Substitutions in a minibinder against shikimate kinase

The target was shikimate kinase from Bacillaceae.

Target sequence: MQKSSTIVLIGFMGVGKTTVGEVLARKTGRPFTDTDDAIVEAFGGMPIPEIFRTYGEPAFRKKEREVITSLVEEKEGVLSLGGGAFKQESIRDLCLQKATVVYLDMTFERWKERLGDLVDSRPLLQGKSMEEIESFFYERRSLYQDHHIHTKTDDLSPEEVAEVILRDFR

Starting binder sequence: DEVEELKELLKRVLSFLFGGPVPVEINEDDFDVTVKSRSSYNVVVYIYLRGDGFRVRVIGPDPDDARLVALVLREVVERFFRRRR

Folding the sequences together gives this model.
Amino acid sequence: MQKSSTIVLIGFMGVGKTTVGEVLARKTGRPFTDTDDAIVEAFGGMPIPEIFRTYGEPAFRKKEREVITSLVEEKEGVLSLGGGAFKQESIRDLCLQKATVVYLDMTFERWKERLGDLVDSRPLLQGKSMEEIESFFYERRSLYQDHHIHTKTDDLSPEEVAEVILRDFR
Amino acid sequence: DEVEELKELLKRVLSFLFGGPVPVEINEDDFDVTVKSRSSYNVVVYIYLRGDGFRVRVIGPDPDDARLVALVLREVVERFFRRRR
């Protein structure tokens, strides 16, 4: 075990951060937190569009920083970061300095296959939007280049992913 | 029938993107979809029917994630309607 630092999961939407995070939390006896859920709870359960309308985006971003800072400093947790959180330099720097950041990586081809399986059992999606999605996918990967542990998930179950992470975490 | 099929498709795709069950509600006048993550996080998806096409708008806490969701839904919904023709 690399100490009592909190484990922070980052990665593209659909990679399985929440599922892997829950498995990892169970295997380590740590609490699991989705940070967007924690922020909403800090606003009394108010839906995010209502938070923006009522208090403004800056208030949401301030609470986001406060909640994530507290969770990271509590140690011995597992966090799934909301998509936009790691874009904030202060949150990214905090996580890299005081937590163990794990990047869950999936190839675009595997991600596309998983999406295609949900839509139908026939050939993969091929529309013009898929070209834009692919471009966005690779652009988004640059956000995740700063991490401590890099875990490739393509051919692994959530249980197997968690075991790989723990091997590297120790 | 068709509406229910679309609703179930949207549930599957959004559950994949958000990593957990996503409730979907569809209103009569326009298709609008309220998406909650596995807890109280809310993203709102609007799908507007317009002639033989549609538009997708997504509102959420991260505009880049909202854009990705909109791109995926546009692709999926486009395929849904093309297959029924």
């Amino acid at each position: 075990m690399q100490k009592s630092s909190t484990i922070v999961l980052i990665g593209f939407m659909g990679v399985g951060k929440t599922t892997v995070g829950e498995v990892l939390a169970r295997k380590t006896g740590r609490p699991f937190t989705d940070t967007d859920d924690a922020i909403v709870e800090a606003f009394g359960g108010m839906p995010i569009p209502e938070i923006f309308r009522t208090y403004g985006e800056p208030a949401f971003r301030k609470k986001e920083r406060e909640v994530i800072t507290s969770l990271v400093e509590e140690k011995e947790g597992v966090l799934s970061l909301g998509g936009g959180a790691f874009k904030q330099e202060s949150i990214r720097d905090l996580c890299l300095q005081k937590a163990t950041v794990v990047y869950l990586d999936m190839t675009f081809e595997r991600w596309k296959e998983r999406l295609g399986d949900l839509v139908d059992s026939r050939p993969l999606l091929q529309g013009k939007s898929m070209e834009e999605i692919e471009s966005f996918f690779y652009e988004r990967r640059s956000l995740y280049q700063d991490h401590h542990i890099h875990t490739k998930t393509d051919d692994l179950s959530p249980e197997e992913v968690a075991e790989v992470i723990l091997r590297d975490f120790r | 029938d068709e509406v229910e099929e679309l609703k179930e498709l949207l549930k599957r795709v959004l559950s994949f993107l958000f990593g957990g069950p996503v409730p979907v509600e569809i209103n009569e006048d326009d298709f609008d979809v309220t998406v909650k993550s596995r807890s109280s996080y809310n993203v709102v998806v609007y799908i507007y029917l317009r002639g033989d096409g549609f538009r997708v708008r997504v509102i959420g806490p991260d505009p880049d994630d909202a854009r990705l969701v909109a791109l995926v839904l546009r692709e999926v919904v486009e395929r849904f309607f093309r297959r029924r023709r």

All structures and binding changes described here were computed, and none was checked by experiment.

The first trial changed binder Asp64 to Ser and Leu68 to Arg, both in the second helix. Asp64 had formed salt bridges with target Lys87 and Arg140, while Leu68 lay against target Phe12, Met13, Ile133 and Phe136. The predicted verdict was an impaired binder, and the starting design remained the parent. Ser64 lost its predecessor's bridges, and Arg68 paired with target Glu132 but kept little hydrophobic contact beyond Phe136. Placing a charge on this nonpolar patch was a plausible cost.

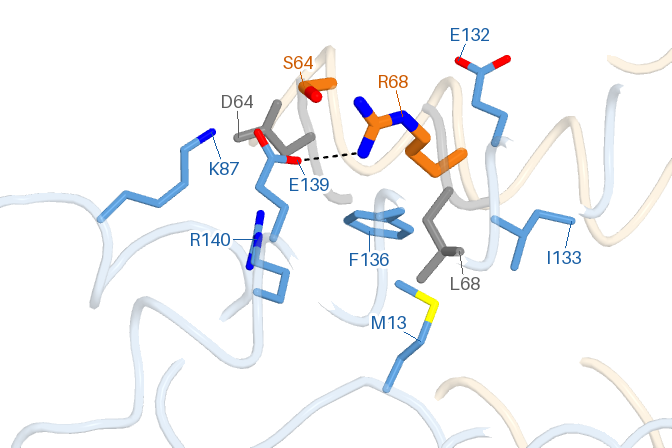
Leu68 to Arg and Asp64 to Ser near target Met13, Lys87, Phe136 and Arg140, with old side chains gray, new ones orange and target residues blue. Dashes in these pictures mark polar contacts in a single prediction; some don't hold up in repeat predictions, and the text doesn't count them.

The second trial changed Phe16 to Leu and Leu17 to Phe in the first helix, and Ser39 to Asp in a loop. Phe16 had nestled among target Gly14, Trp111, Arg114, Leu115 and Leu118, Leu17 had a backbone hydrogen bond to Gly14, and Ser39 grazed target Asp37. Predicted affinity fell. Leu16 and Phe17 both lacked the Gly14 contact, although Phe17 reached target Met13 and Trp111, and Asp39 found no steady partner. The helix probably fitted its site less well.

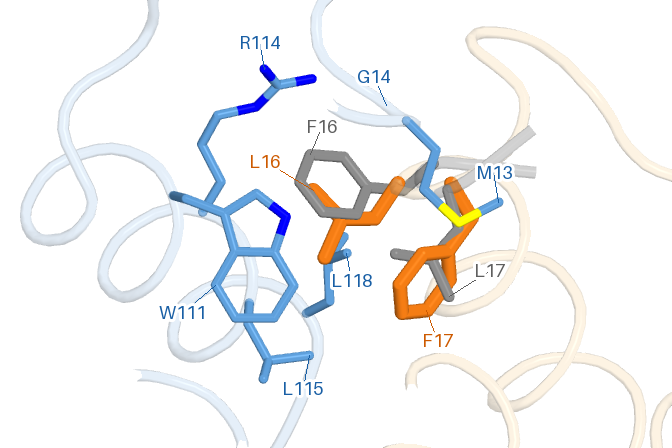
Phe16 to Leu and Leu17 to Phe beside target Met13, Gly14, Trp111 and Leu118.

The third trial changed Arg12 to Lys in the first helix and Pro61 to Ser in a loop. Arg12 had hydrogen bonded to the backbone of target Leu118, and Pro61 touched target Ile48, Phe60 and Arg61. Following these substitutions, modelled binding was essentially unaltered, and the parent stayed. Lys12 lost its bond, while Ser61 kept proline's contacts and added a hydrogen bond to target Asp36. The effects may have been small or may have cancelled.

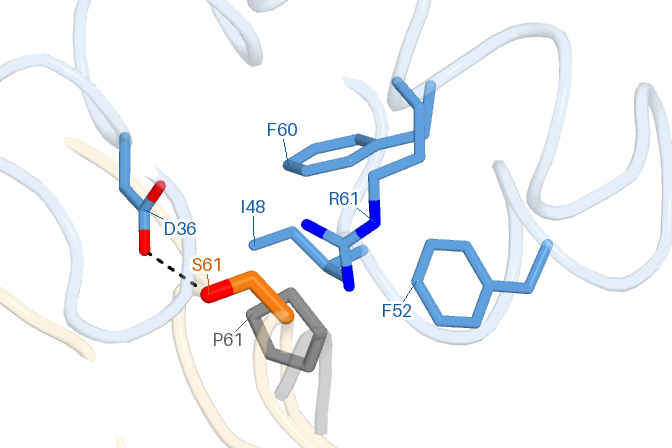
Pro61 to Ser among target Asp36, Ile48, Phe60 and Arg61.

The fourth trial changed Val44 to Glu in the third strand, with Leu68 to Val and Arg79 to Asp in the second helix. Val44 had brushed target Pro49, Leu68 occupied the hydrophobic patch, and Arg79 rested on target Leu125. Together they pushed predicted binding upward, and this design became the parent. Glu44 met Pro49 and bridged to target Arg53, and Asp79 hydrogen bonded to target Ser121. Val68 gave up target Ile133 but, unlike arginine, retained Phe12 and Met13. The new polar pairings may have helped, though no substitution was isolated.

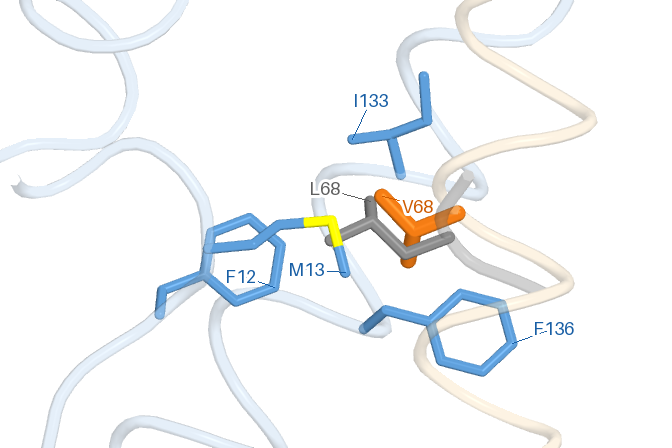
Leu68 to Val beside target Phe12, Met13, Ile133 and Phe136.

The fifth trial changed Leu17 to Trp and, in the third strand, Asn42 to Trp. Leu17 had touched target Met13 and bonded to the Gly14 backbone, while Asn42 lay against target Ile48. The variant was judged a weaker binder in the prediction and was dropped. Trp17 reached target Trp111 but lacked the backbone bond, Trp42 met target Pro49, and binder Glu44 lost its contacts. As with phenylalanine, a bulky ring at position 17 may have unsettled the helix end.

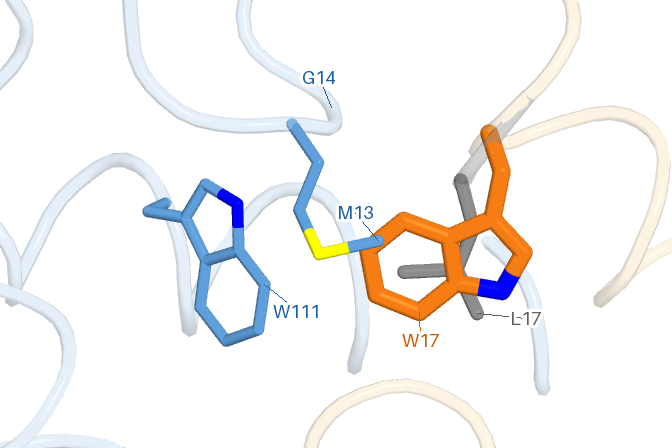
Leu17 to Trp near target Met13, Gly14 and Trp111.

The sixth trial changed Phe16 to Tyr and Ser39 to Thr. Phe16 had filled the site beside target Trp111, whereas Ser39 only skimmed target Thr18 and Asp34. Computed affinity held steady, leaving the parent in place. Tyr16 preserved the ring's contacts and added a hydrogen bond to the Trp111 backbone, while Thr39 stayed marginal. Keeping an aromatic ring apparently mattered more than adding a hydroxyl.

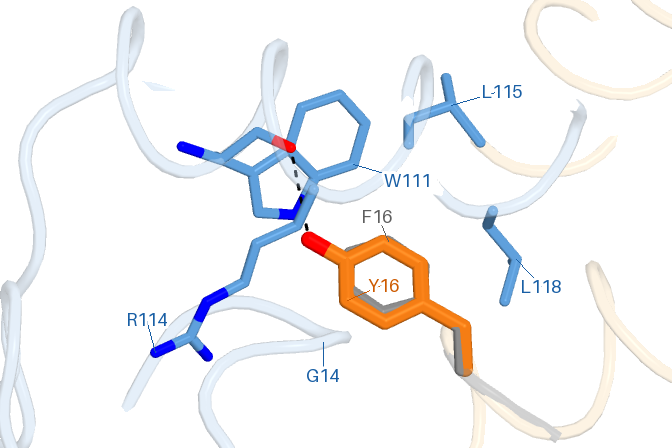
Phe16 to Tyr among target Gly14, Trp111, Arg114, Leu115 and Leu118.

The seventh trial changed Ser39 to Tyr and, in the second helix, Arg67 to Met. Ser39 had made only glancing contacts, while Arg67 bridged to target Glu132 and leaned on Phe136. Afterward, predicted binding was much as before, so neither was kept. Tyr39 lay against target Asp37, and Met67 retained Phe136 without the bridge. That charge pair seemed dispensable, perhaps because water competes well for such pairs.

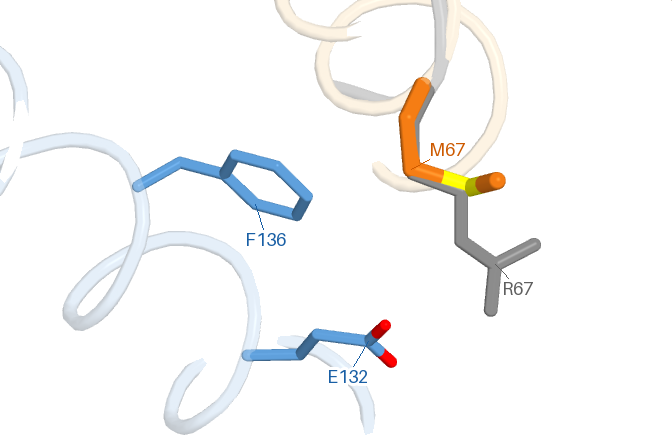
Arg67 to Met beside target Glu132 and Phe136.

The eighth trial changed Phe16 to Gly, Ile59 to Leu in the fourth strand, and Asp64 to Arg. Phe16 had occupied the Trp111 site, Ile59 touched target Pro49, and Asp64 bridged to target Lys87 while sitting near the like-charged Glu139. The set drove modelled binding downward and was discarded. Arg64 paired with Glu139 instead, Leu59 loosened from Pro49, and Gly16 left its site nearly empty. Glycine removes a large nonpolar surface and destabilizes helices, making it the leading suspect.

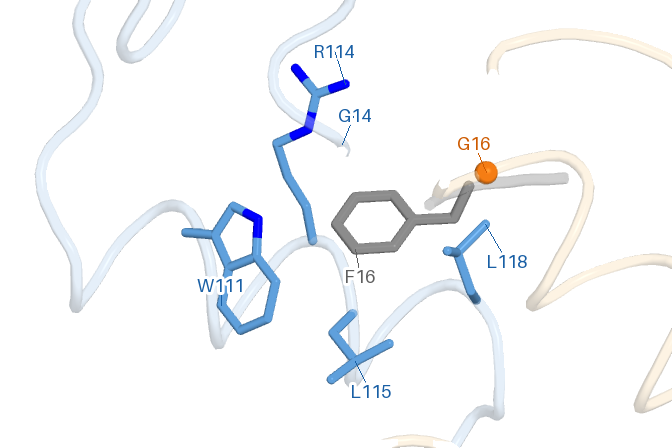
Phe16 to Gly near target Gly14, Trp111, Arg114, Leu115 and Leu118.

The ninth trial changed Phe16 to Trp and, in the second helix, Asp65 to Glu. Phe16 had its usual neighbors around target Trp111, and Asp65 touched target Met13 and bridged to Arg140. The computed verdict was an equivalent binder, so the parent stood. Trp16 kept the packing and added a hydrogen bond to the target Gly14 backbone, while Glu65 reproduced aspartate's contacts. Preserving the ring and the charge was apparently sufficient.

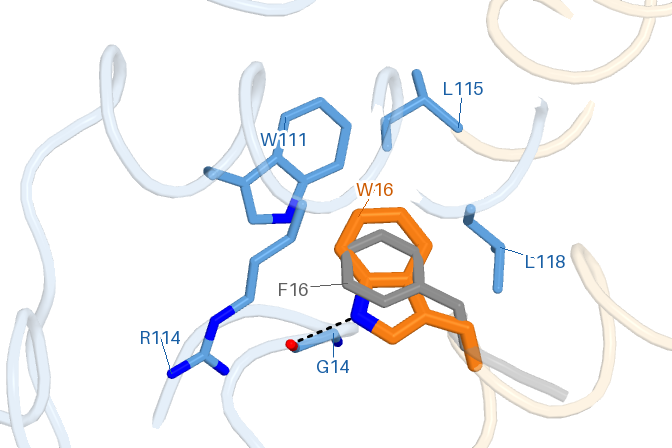
Phe16 to Trp among target Gly14, Trp111, Arg114, Leu115 and Leu118.

The tenth trial changed Arg12 to Leu, Phe16 to Ile and, in the second helix, Val72 to Tyr. Arg12 had bonded to the target Leu118 backbone, Phe16 spanned target Gly14 to Leu118, and Val72 touched target Leu115. Predicted affinity fell sharply, and the design was dropped. Leu12 lost its bond, Ile16 held only Leu118, and Tyr72 reached the Leu115 backbone and target Leu125. Losing one ring while inserting another nearby may have disturbed the seating of both helices.

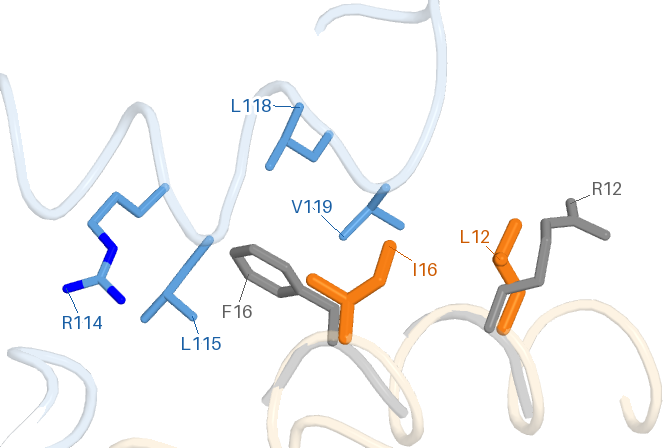
Phe16 to Ile and Arg12 to Leu near target Arg114, Leu115, Leu118 and Val119, with the old binder laid onto the new pose.

The eleventh trial changed Ser39 to Ala, Pro61 to Ser and, in the second helix, Glu75 to Met. Ser39 had been peripheral, Pro61 touched target Ile48, Phe60 and Arg61, and Glu75 hydrogen bonded to target Lys128 and Ser129. Following these substitutions, computed binding was about the same, and none was kept. Ala39 touched target Asp37, Ser61 again added a bond to Asp36, and Met75 lay along target Leu124, Ser129 and Met130. Nonpolar contact may have replaced the lost hydrogen bonds.

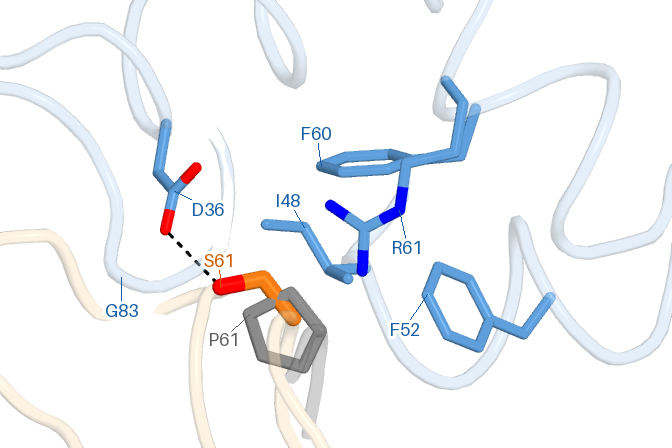
Pro61 to Ser near target Asp36, Ile48, Phe60 and Arg61.

The twelfth trial changed Gly19 to Leu in a loop, Glu44 to Tyr, and Val76 to Leu in the second helix. Gly19 had skimmed target Thr18 and Thr19, Glu44 bridged to target Arg53, and Val76 touched target Val119 and Leu124. These pushed predicted binding down, and the parent stayed. Leu19 met target Gly16, Tyr44 traded the bridge for contact with target Pro47, and Leu76 lost Leu124. Reduced loop flexibility or a poorer fit at position 76 could each have contributed.

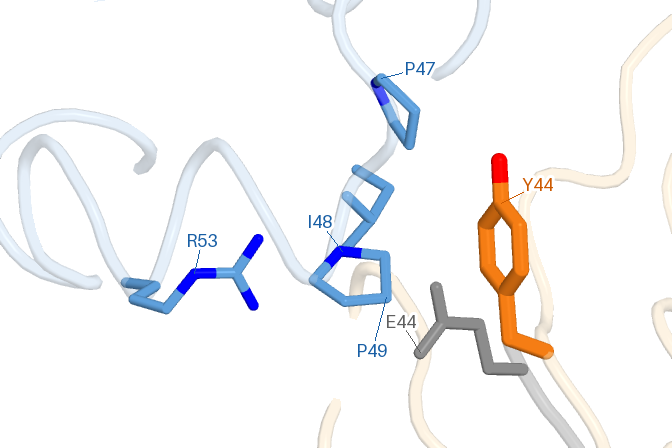
Glu44 to Tyr beside target Pro47, Pro49 and Arg53.

The thirteenth trial changed Val13 to Leu in the first helix, Asn42 to Tyr and Glu75 to Ser. Val13 had grazed target Leu115 and Val119, Asn42 touched target Ile48, and Glu75 bonded to target Lys128 and Ser129. The prediction rated the variant comparable to the parent, which was retained. Leu13 remained marginal, Tyr42 met target Pro49, Ser75 made little contact, and binder Glu44 lost its bridge. The contacts did not explain why these losses cost so little.

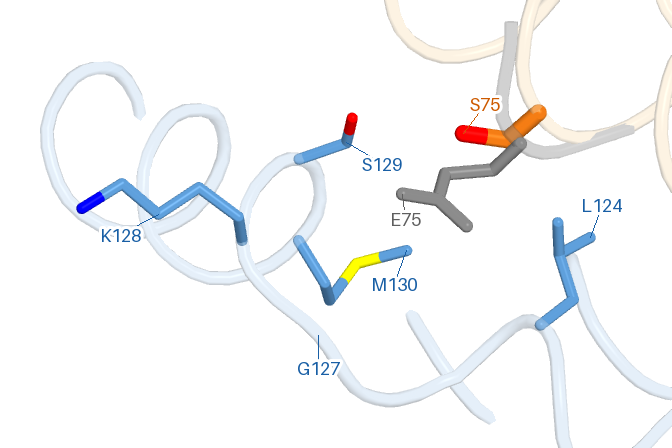
Glu75 to Ser near target Leu124, Lys128, Ser129 and Met130.

The fourteenth trial changed Asn42 to Trp and, in the second helix, Val69 to Gly. They had touched target Ile48 and Met13, respectively. Modelled affinity held level, and the parent stayed. Trp42 met target Pro49, and Gly69 largely withdrew from Met13, which binder Phe18 now touched. Tolerance of Trp42 here pointed to Trp17 as the fifth trial's problem. Binder Leu17 also lost its backbone bond here, however, so that loss alone was an unlikely explanation.

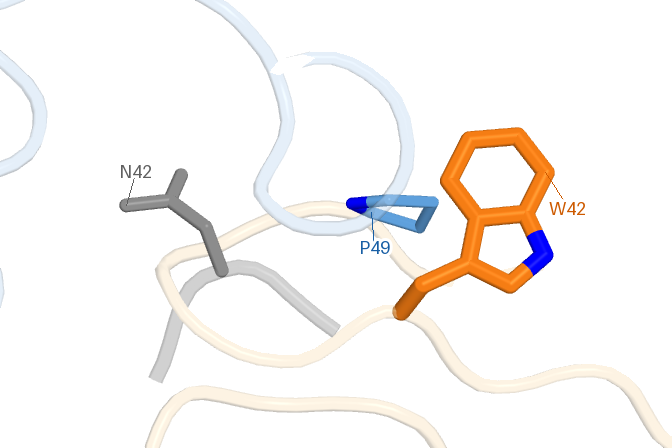
Asn42 to Trp beside target Pro49, with the old binder laid onto the new pose.

The fifteenth trial changed Arg38 to Leu in the second strand and Arg74 to Glu in the second helix. Arg38 had brushed target Asp34 and Asp37, and Arg74 had no steady partner. Predicted binding was effectively unchanged, and neither was adopted. Leu38 made no lasting contact, and Glu74 only grazed target Ser129. Both probably lay too far out for their charges to matter.

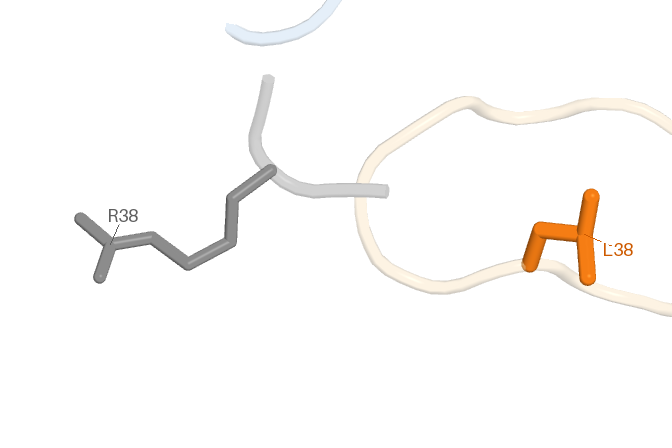
Arg38 to Leu, with the old binder laid onto the new pose and no target residue near enough to draw.

The sixteenth trial changed Arg67 to Asn and Arg82 to Tyr, both in the second helix. Arg67 had engaged target Glu132 and Phe136, while Arg82 skimmed target Pro123. The pair moved computed binding neither way, so the parent stood. Asn67 kept Phe136, and Tyr82 found no steady partner. As with methionine, the Glu132 bridge appeared optional.

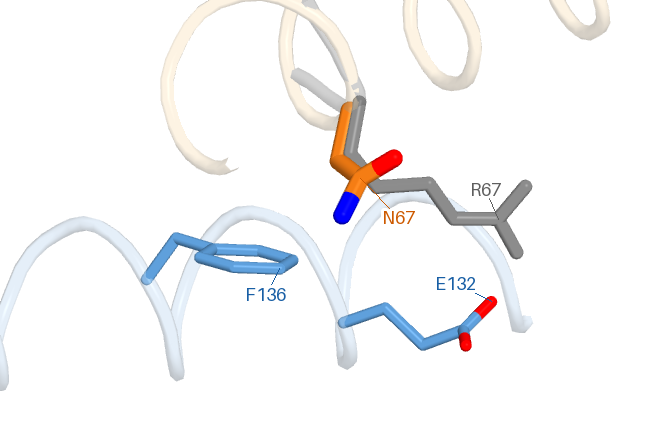
Arg67 to Asn beside target Glu132 and Phe136.

The seventeenth trial changed Ser40 to Asn in a loop and Asp64 to Val. Ser40 had made a backbone hydrogen bond with target Asp34, while Asp64 bridged to target Lys87, touched Phe136 and sat near Glu139. The predicted verdict was an improved binder, which became the parent. Asn40 touched target Asp36 and Ile48 and hydrogen bonded to Asp37, Val64 lay against target Phe136 and Arg140, and binder Glu44 lost its bridge. Valine may have relieved repulsion from Glu139 while supplying nonpolar surface that serine and arginine lacked, but Asn40 could equally have been responsible.

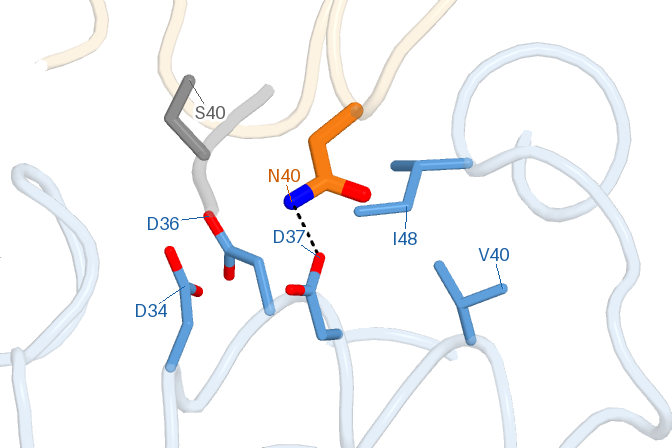
Ser40 to Asn near target Asp34, Asp36, Asp37 and Ile48, with the old binder laid onto the new pose.

The eighteenth trial changed Pro61 to Ser and Glu75 to Met in this parent. Pro61 had touched target Ile48, Phe60 and Arg61, and Glu75 bonded to target Lys128 and Ser129. Predicted affinity held steady, and the parent was kept. Ser61 again bonded to target Asp36, and Met75 lay along target Leu124, Ser129 and Met130. As in the eleventh trial, these seemed to be roughly even exchanges.

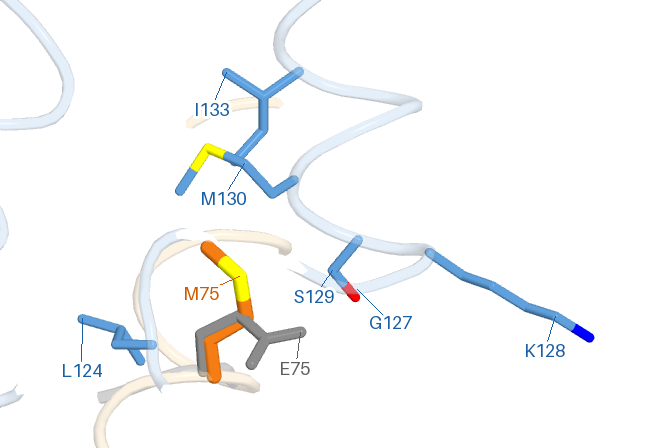
Glu75 to Met beside target Leu124, Lys128, Ser129 and Met130.

The best design came from the seventeenth trial and was predicted to bind better than the start, with a confidently modelled interface. It carried Ser40 to Asn, Val44 to Glu, Asp64 to Val, Leu68 to Val and Arg79 to Asp.

Final binder sequence: DEVEELKELLKRVLSFLFGGPVPVEINEDDFDVTVKSRSNYNVEVYIYLRGDGFRVRVIGPDPVDARVVALVLREVVEDFFRRRR

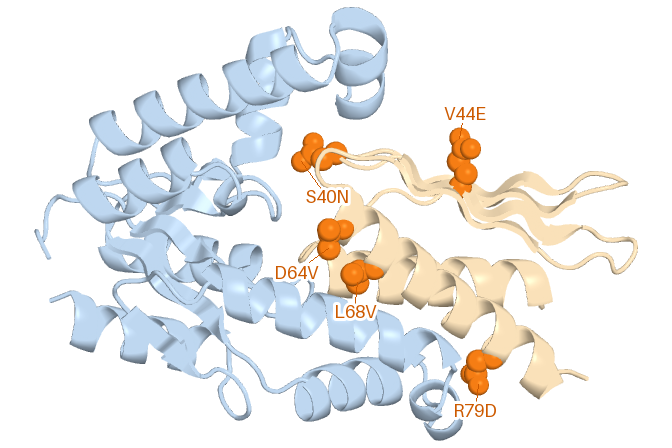
The whole final complex, with the target pale blue, the binder pale orange and side chains that differ from the start as orange spheres.

The predictions favored an aromatic residue at binder position 16, beside target Trp111 and Leu118, and modest nonpolar side chains at 64 and 68, against target Phe136. Binder Leu17, Val72 and Val76 were best left in place, while acidic residues at 62 and 65 maintained the bridges to target Arg140. Polar partners for target Asp37 and Ser121, namely binder Asn40 and Asp79, accompanied the predicted gains. Binder positions 38, 42, 61, 67, 74 and 75 tolerated the changes tried, and extra hydrogen bonds did not reliably help.

The models argued against losing the ring at binder position 16, adding rings at 17 or 72, and placing arginine at 64 or 68. Because every trial combined substitutions, these preferences remained inferences, with the aromatic residue at position 16 the best supported.